# Nanobody substitutions against the enamine deaminase RidA

The target is RidA, an enamine deaminase from Alphaproteobacteria.

Target sequence: MQIERIAYPPDAKGQTPPYSKLVKTAAGLVFVAGQVGMDEGGQPVPGGIEAETHRMFANLKSALAAAGLGLADVVKATVWLTSADDITTFNSIYHDYFGADLPARACVQSGLMGPFKVEIDVIAAAR

Starting nanobody: EVQLVESGGGLVQAGGSLRLFCAASGFTVSSYSIAWLRQAPGKRREWVATIFRSGNIYYADSVKDRFTISRDNAKNTVSLQMNSLKPEDTAIYFCARLRPAGVISDEDDYDYWGQGTQVTVSS

A model of the two together, with the target as the first chain:
């Protein structure tokens, strides 16, 4: 039984976060670390929930690409929003990105570890 | 066959307006997300605005409140109304079709491109 773990590259101080970017199981399920709407410097992109959600999806696509996967391969999403007032805007953008291939989803209001408005983690299925 | 053809470019003074058109053939514009991107001389192509299949609209911060994207399903066109033009808006403007599940910031997620139309804004 083979498990493949893809790490984040070290930061400028030679440190990596204490979790994998993604983990691919022998059965073909791929677990992806939580993604936020962060710029290259680690800060939320300006523009509120709309901008953060678009950037979050760009970051998610980039993480999936490390396993040769895309958004259409996602089968489960877990979403945390810091404000329930953002749900309508988030859902509209979310639907634009997943289209006809909607994953199963949990979406809850919760605080996040950084100054972000939204976070998603996903499980994908490899072919 | 799928084609996108841009028109409406030209020379305009700063503060002026232009309207660009993207005529689509071989597919229905309302069935896809369509974007405008632009490329200034010596710079990389940058995303400007998208009208999603759903009808949702999103703009780059640099053009928000000045540019308006719209879709005419009867004519099978997408247009970009550009107001309060600045010299920094000088570029070749492309319309492009976003692939399903594509991300607006990734050029590889656009499956068809027009040939572009030049917009030049003089100071």
């Amino acid at each position: 039984m083979q498990i493949e773990r893809i790490a984040y590259p070290p930061d400028a101080k030679g440190q990596t976060p204490p979790y994998s970017k993604l983990v691919k199981t022998a059965a073909g399920l791929v677990f992806v670390a939580g993604q936020v709407g962060m710029d290259e410097g680690g800060q939320p992109v300006p523009g509120g929930i709309e901008a953060e959600t678009h950037r979050m999806f760009a970051n998610l696509k980039s993480a999936l690409a490390a396993a040769g996967l895309g958004l259409a391969d996602v089968v489960k999403a877990t979403v945390w929003l810091t404000s329930a007032d953002d749900i309508t805007t988030f859902n509209s953008i979310y639907h634009d990105y997943f289209g006809a291939d909607l994953p199963a989803r949990a979406c809850v209001q919760s605080g996040l570890m950084g100054p972000f408005k939204v976070e998603i983690d996903v499980i994908a299925a490899a072919r | 066959e799928v084609q996108l053809v841009e028109s409406g470019g030209g020379l305009v003074q700063a503060g002026g307006s232009l309207r660009l058109f993207c005529a689509a053939s071989g597919f229905t514009v309302s069935s896809y997300s369509i974007a405008w991107l632009r490329q200034a001389p010596g710079k990389r192509r940058e995303w400007v605005a998208t009208i999603f299949r759903s009808g949702n609209i999103y703009y780059a911060d640099s053009v928000k409140d000045r540019f308006t994207i719209s879709r005419d399903n009867a004519k099978n066109t997408v247009s970009l109304q550009m107001n309060s033009l600045k010299p920094e808006d000088t570029a070749i403007y492309f319309c492009a079709r976003l692939r399903p599940a594509g991300v607006i910031s990734d050029e590889d997620d656009y499956d068809y491109w027009g040939q572009g139309t030049q917009v030049t804004v003089s100071s």

The site is a mostly helical patch of RidA that includes charged E50, R55, K61 and D96, polar H54 and S92, and hydrophobic or aromatic F57, A58, L71 and Y97.

All structures and binding effects here are computed, not measured. Numbering runs sequentially along each chain and follows no antibody scheme. Each variant is made from and compared with the best design so far, and substitutions carry forward only where stated.

## Y58N

What happens when Y58N puts a small amide in the nanobody's CDR2?

Prediction: The variant ranks far lower. Binder Y58 lies against target E50 and H54, whereas the asparagine variant cannot be placed reliably. The ring's broad surface probably matters.

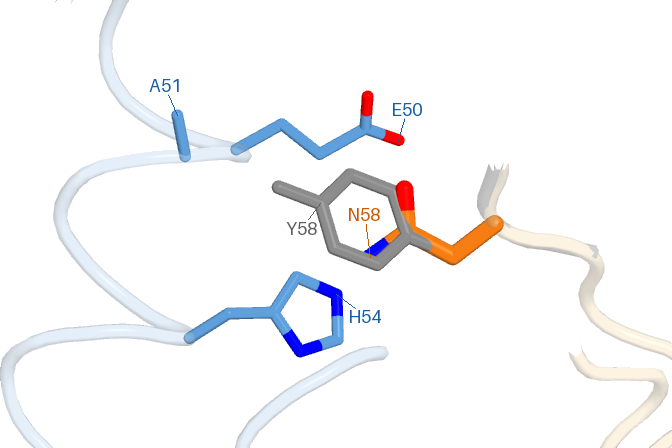
Y58N laid onto the earlier pose, with the old side chain gray, the new one orange and target E50, A51 and H54 blue. Dashes in these pictures mark polar contacts in a single prediction; the text follows the consensus of the predictions, so the two can differ.

## F52R and A101I

How does F52R in CDR2 fare alongside A101I in CDR3?

Prediction: The pair is predicted to be strongly deleterious. Binder F52 rests on target H54 and D96, while A101 grazes target L71, A72 and Y97. No convincing complex forms afterward, and neither substitution can be blamed alone.

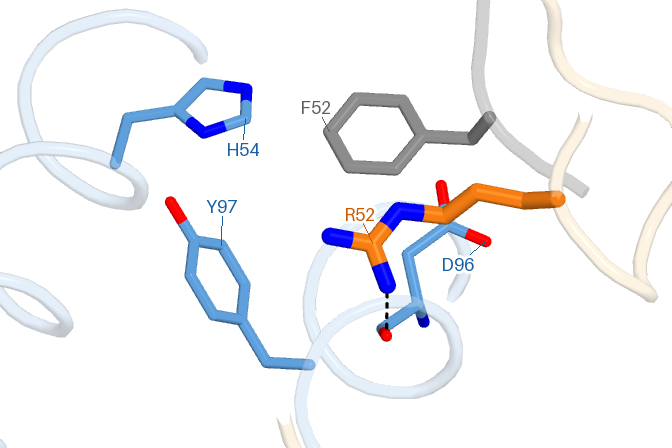
F52R beside target H54, D96 and Y97.

## D106W

What does D106W do in CDR3?

Prediction: A much weaker binder is expected. Binder D106 forms a salt bridge with target K61. Tryptophan removes the charge and adds considerable bulk, and the binding pose becomes uncertain.

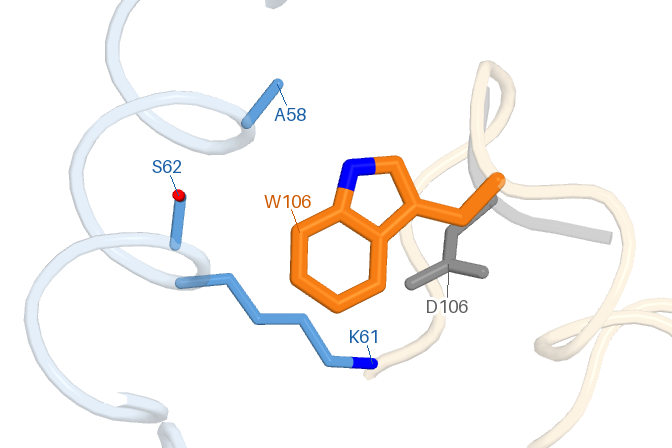
D106W beside target A58, K61 and S62.

## N56Q and S105L

Where does N56Q in CDR2 rank when combined with S105L in CDR3?

Prediction: It ranks far lower, with no dependable pose. Binder N56 hydrogen-bonds to target S92 and D96, and S105 brushes target A58. A longer amide might misalign those bonds, though leucine could also contribute.

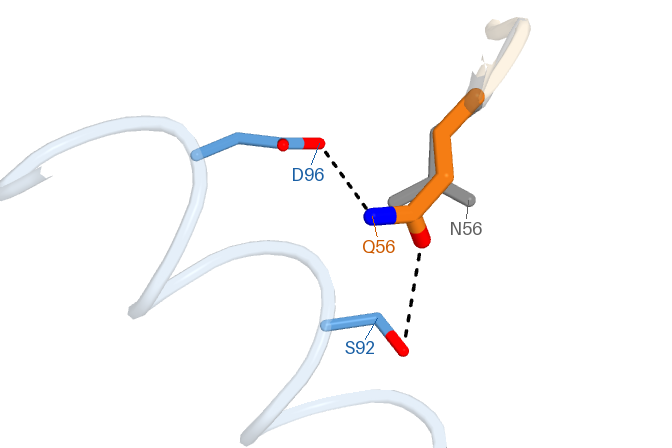
N56Q beside target S92 and D96.

## A101F

What follows when A101F adds a ring to CDR3?

Prediction: The variant is predicted to bind more tightly, and A101F carries forward. Alanine only skims the target, while phenylalanine settles against target L71, A72, F98 and D101, plausibly burying more nonpolar surface.

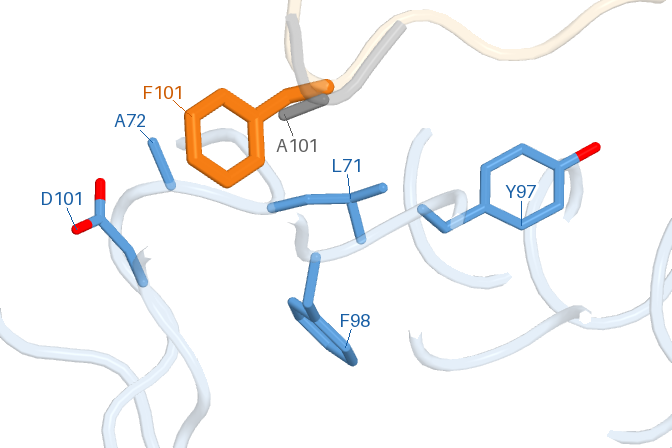
A101F beside target L71, A72, Y97, F98 and D101.

## F52H and S54Y

How does CDR2 respond to F52H with S54Y?

Prediction: Binding is predicted to be much weaker, and no clear pose emerges. Histidine puts a more polar ring at the contact with target H54 and D96, while tyrosine replaces a small serine hydrogen-bonded to that aspartate. Either could be responsible.

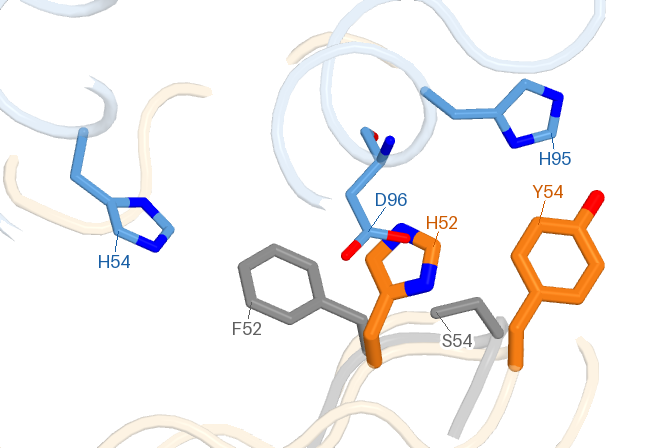
F52H and S54Y laid onto the earlier pose, with target H54, H95 and D96.

## S54Q and D106F

What is the effect of S54Q together with D106F?

Prediction: This variant ranks far lower. It replaces both a hydrogen-bond partner of target D96 and a salt-bridge partner of target K61. Its placement is uncertain, and the two effects cannot be separated.

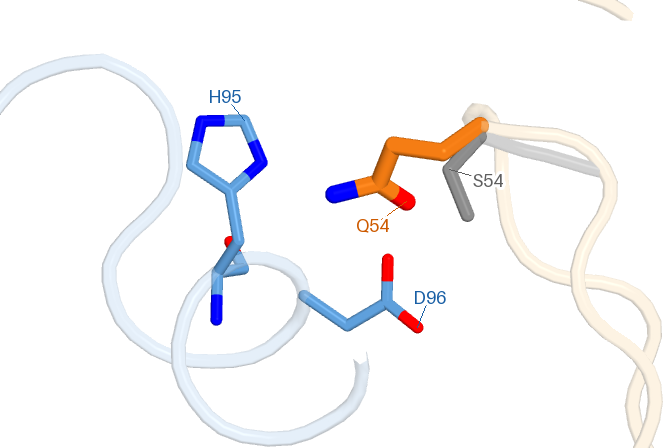
S54Q laid onto the earlier pose, with target H95 and D96.

## Y58A and F101M

What if Y58A and F101M replace two rings?

Prediction: The combination is predicted to be strongly deleterious. Binder A58 keeps contact with target H54 but loses E50. Binder M101 retains phenylalanine's partners and adds target Y97. Given Y58N, losing tyrosine is the likelier cause, though it is not isolated here.

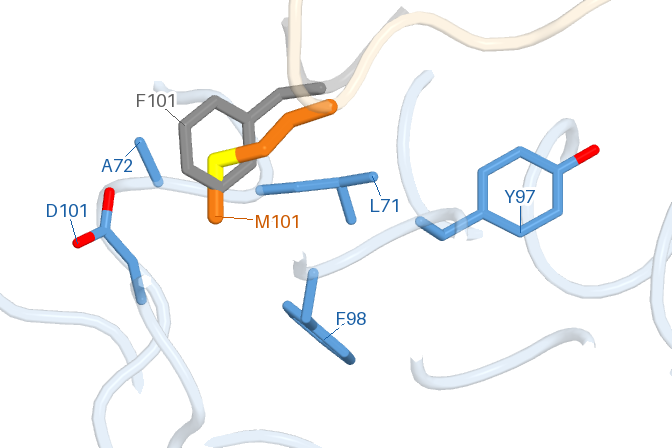
F101M beside target L71, A72, Y97, F98 and D101.

## V103I and I104S

How do the neighboring CDR3 substitutions V103I and I104S fare?

Prediction: The variant is expected to be a far weaker binder, and it lacks a reliable pose. Binder V103 sits against target A58, K61 and Y97, and I104 against target H54. Crowding at 103 or lost hydrophobic surface at 104 could explain this.

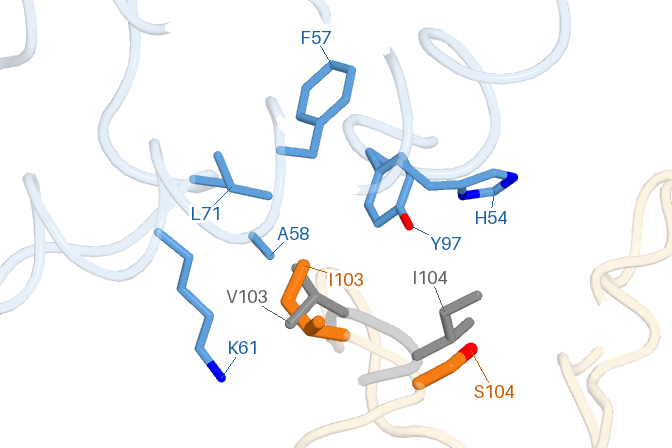
V103I and I104S beside target H54, F57, A58, K61, L71 and Y97.

## S105Y

What does S105Y change in CDR3?

Prediction: It is predicted to be beneficial and joins F101 in the best design so far. Serine scarcely reaches target A58, while tyrosine lies against target H54 and R55. Aromatic rings suit the flat groups of histidine and arginine, which may explain the gain.

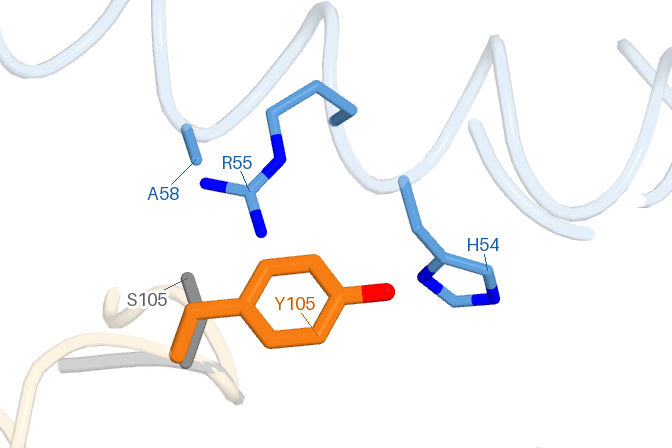
S105Y beside target H54, R55 and A58.

## V103M

What happens when V103M lengthens this side chain?

Prediction: The variant ranks lower. Methionine keeps valine's partners and adds target F57 and L71, while binder Y58 gains contact with target I93 and a hydrogen bond to D96. However, binder N56 loses its hydrogen bond to target S92, and binder F101 leaves target L71 and D101. The extra length seems to shift the interface at a net cost.

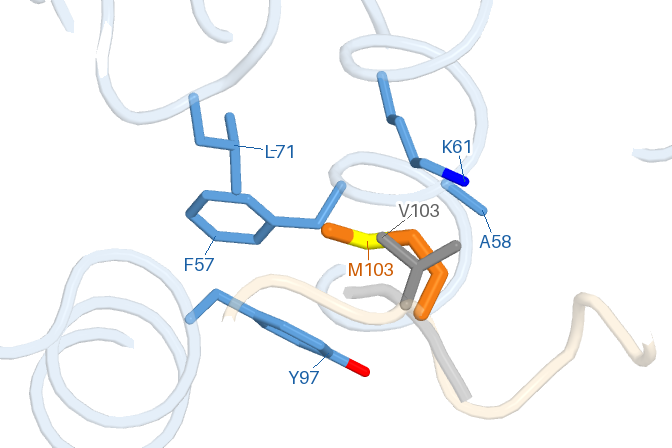
V103M beside target F57, A58, K61, L71 and Y97.

## I104L

Does moving a side-chain branch with I104L matter?

Prediction: The substitution is predicted to be neutral and is not kept. Both isomers rest on target H54, suggesting that similar hydrophobic bulk serves about equally well.

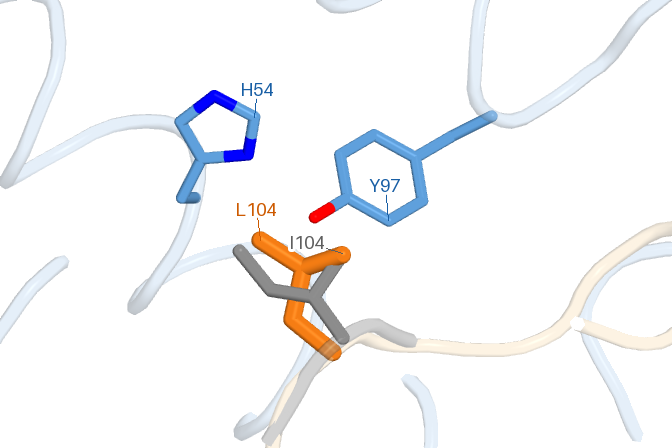
I104L beside target H54 and Y97.

## F101G and D106E

How does F101G fare together with D106E?

Prediction: The variant ranks higher, and both substitutions carry forward alongside Y105. Glycine gives up the ring's packing and only grazes target K61, L71 and Y97. Binder E106 loses the salt bridge to target K61 and finds no lasting partner. The contacts do not explain the gain, and neither substitution can take sole credit.

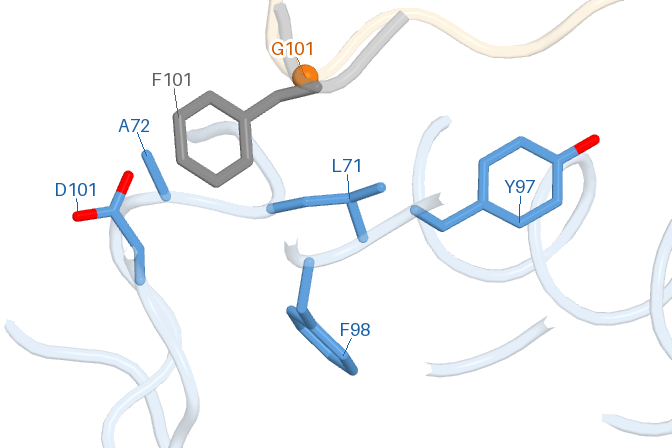
F101G beside target L71, A72, Y97, F98 and D101.

## Y58D

What if Y58D introduces an acid into CDR2?

Prediction: The nanobody is predicted to bind much more weakly, with no trustworthy pose. Aspartate removes the ring that covers target E50 and H54, and it may also repel E50.

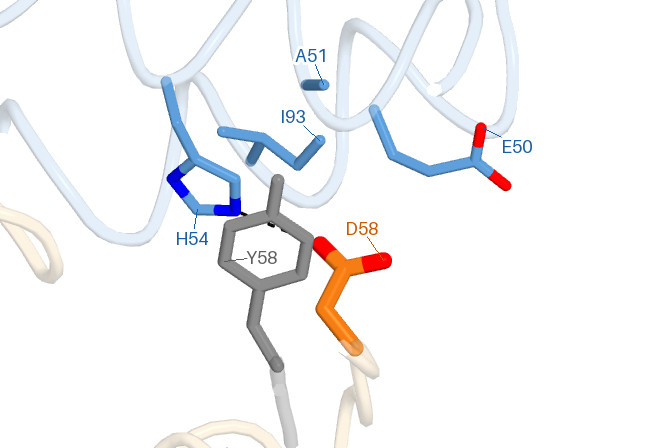
Y58D beside target E50, A51, H54 and I93.

## S54I and Y58N

Where does S54I with Y58N rank?

Prediction: The pair ranks far lower and leaves the pose unresolved. Isoleucine lacks serine's hydroxyl for bonding to target D96, and asparagine lacks the ring that meets target E50 and H54. Y58N alone is heavily penalized in the starting design, so the share due to S54I is unclear.

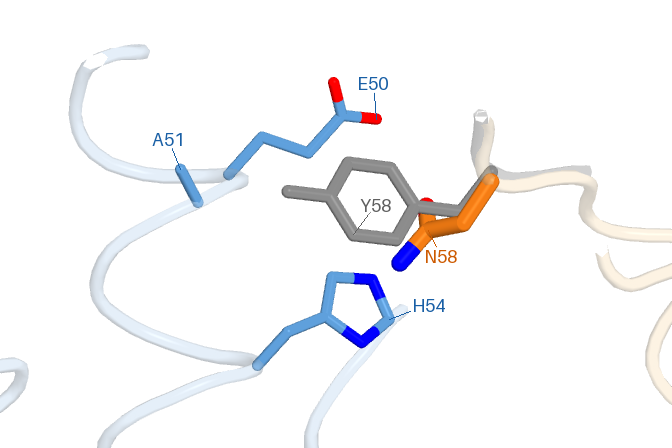
Y58N laid onto the earlier pose, with target E50, A51 and H54.

## G101I

What does G101I do to the design?

Prediction: It is predicted to be strongly deleterious. Isoleucine keeps glycine's faint contacts and adds a light touch on target A72, so contacts offer little explanation. Since the larger phenylalanine outranks alanine in an earlier background, branching near the backbone may matter more than size.

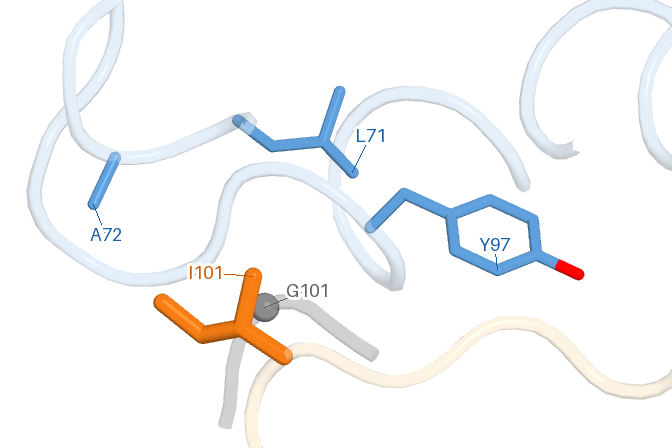
G101I beside target L71, A72 and Y97.

## F52S

What follows when F52S places a small polar residue in CDR2?

Prediction: A far weaker binder is expected. In the best design so far, F52 spans target H54, D96 and Y97. Serine probably cannot fill that space, and the variant has no well-defined pose.

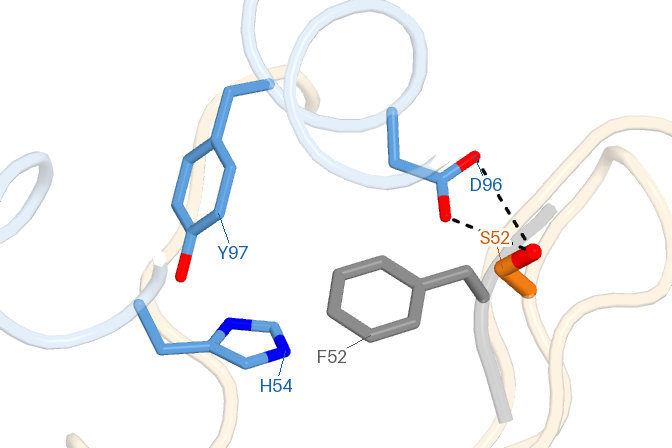
F52S beside target H54, D96 and Y97.

## What RidA wants from a binder

The overall best design differs from the start by A101G, S105Y and D106E. It ranks far higher than the start, and its interface is modelled with confidence.

Final sequence: EVQLVESGGGLVQAGGSLRLFCAASGFTVSSYSIAWLRQAPGKRREWVATIFRSGNIYYADSVKDRFTISRDNAKNTVSLQMNSLKPEDTAIYFCARLRPGGVIYEEDDYDYWGQGTQVTVSS

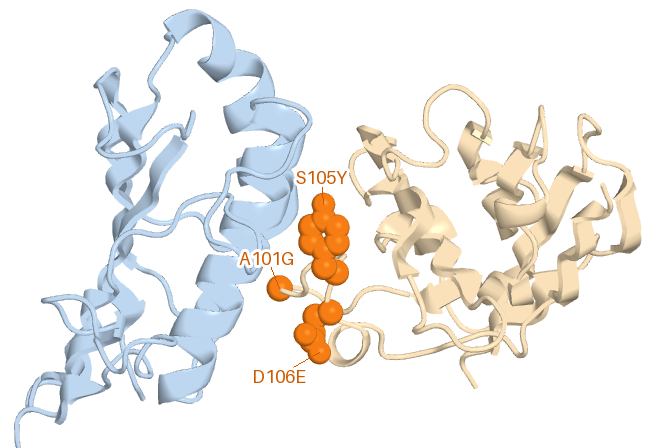
The final complex, with RidA pale blue, the nanobody pale orange and side chains that differ from the start as orange spheres.

The predictions favor surrounding target H54 with aromatic and hydrophobic side chains: binder F52, Y58, Y105, and isoleucine or leucine at 104. The favored design also keeps short polar S54 and N56 hydrogen-bonded to target D96, with N56 reaching target S92 as well, although neither position is varied alone. Compact binder V103 fits against target F57, A58, K61 and Y97, and binder D109, never varied, supplies a salt bridge to K61. Glycine at binder 101 and glutamate at 106 are favored as a pair, so a salt bridge from 106 appears dispensable.

The predictions disfavor small polar replacements for the rings at binder 52 and 58, methionine at 103, isoleucine at 101 and bulky aromatics at 106. They can also penalize an added contact when it comes with losses elsewhere in the interface.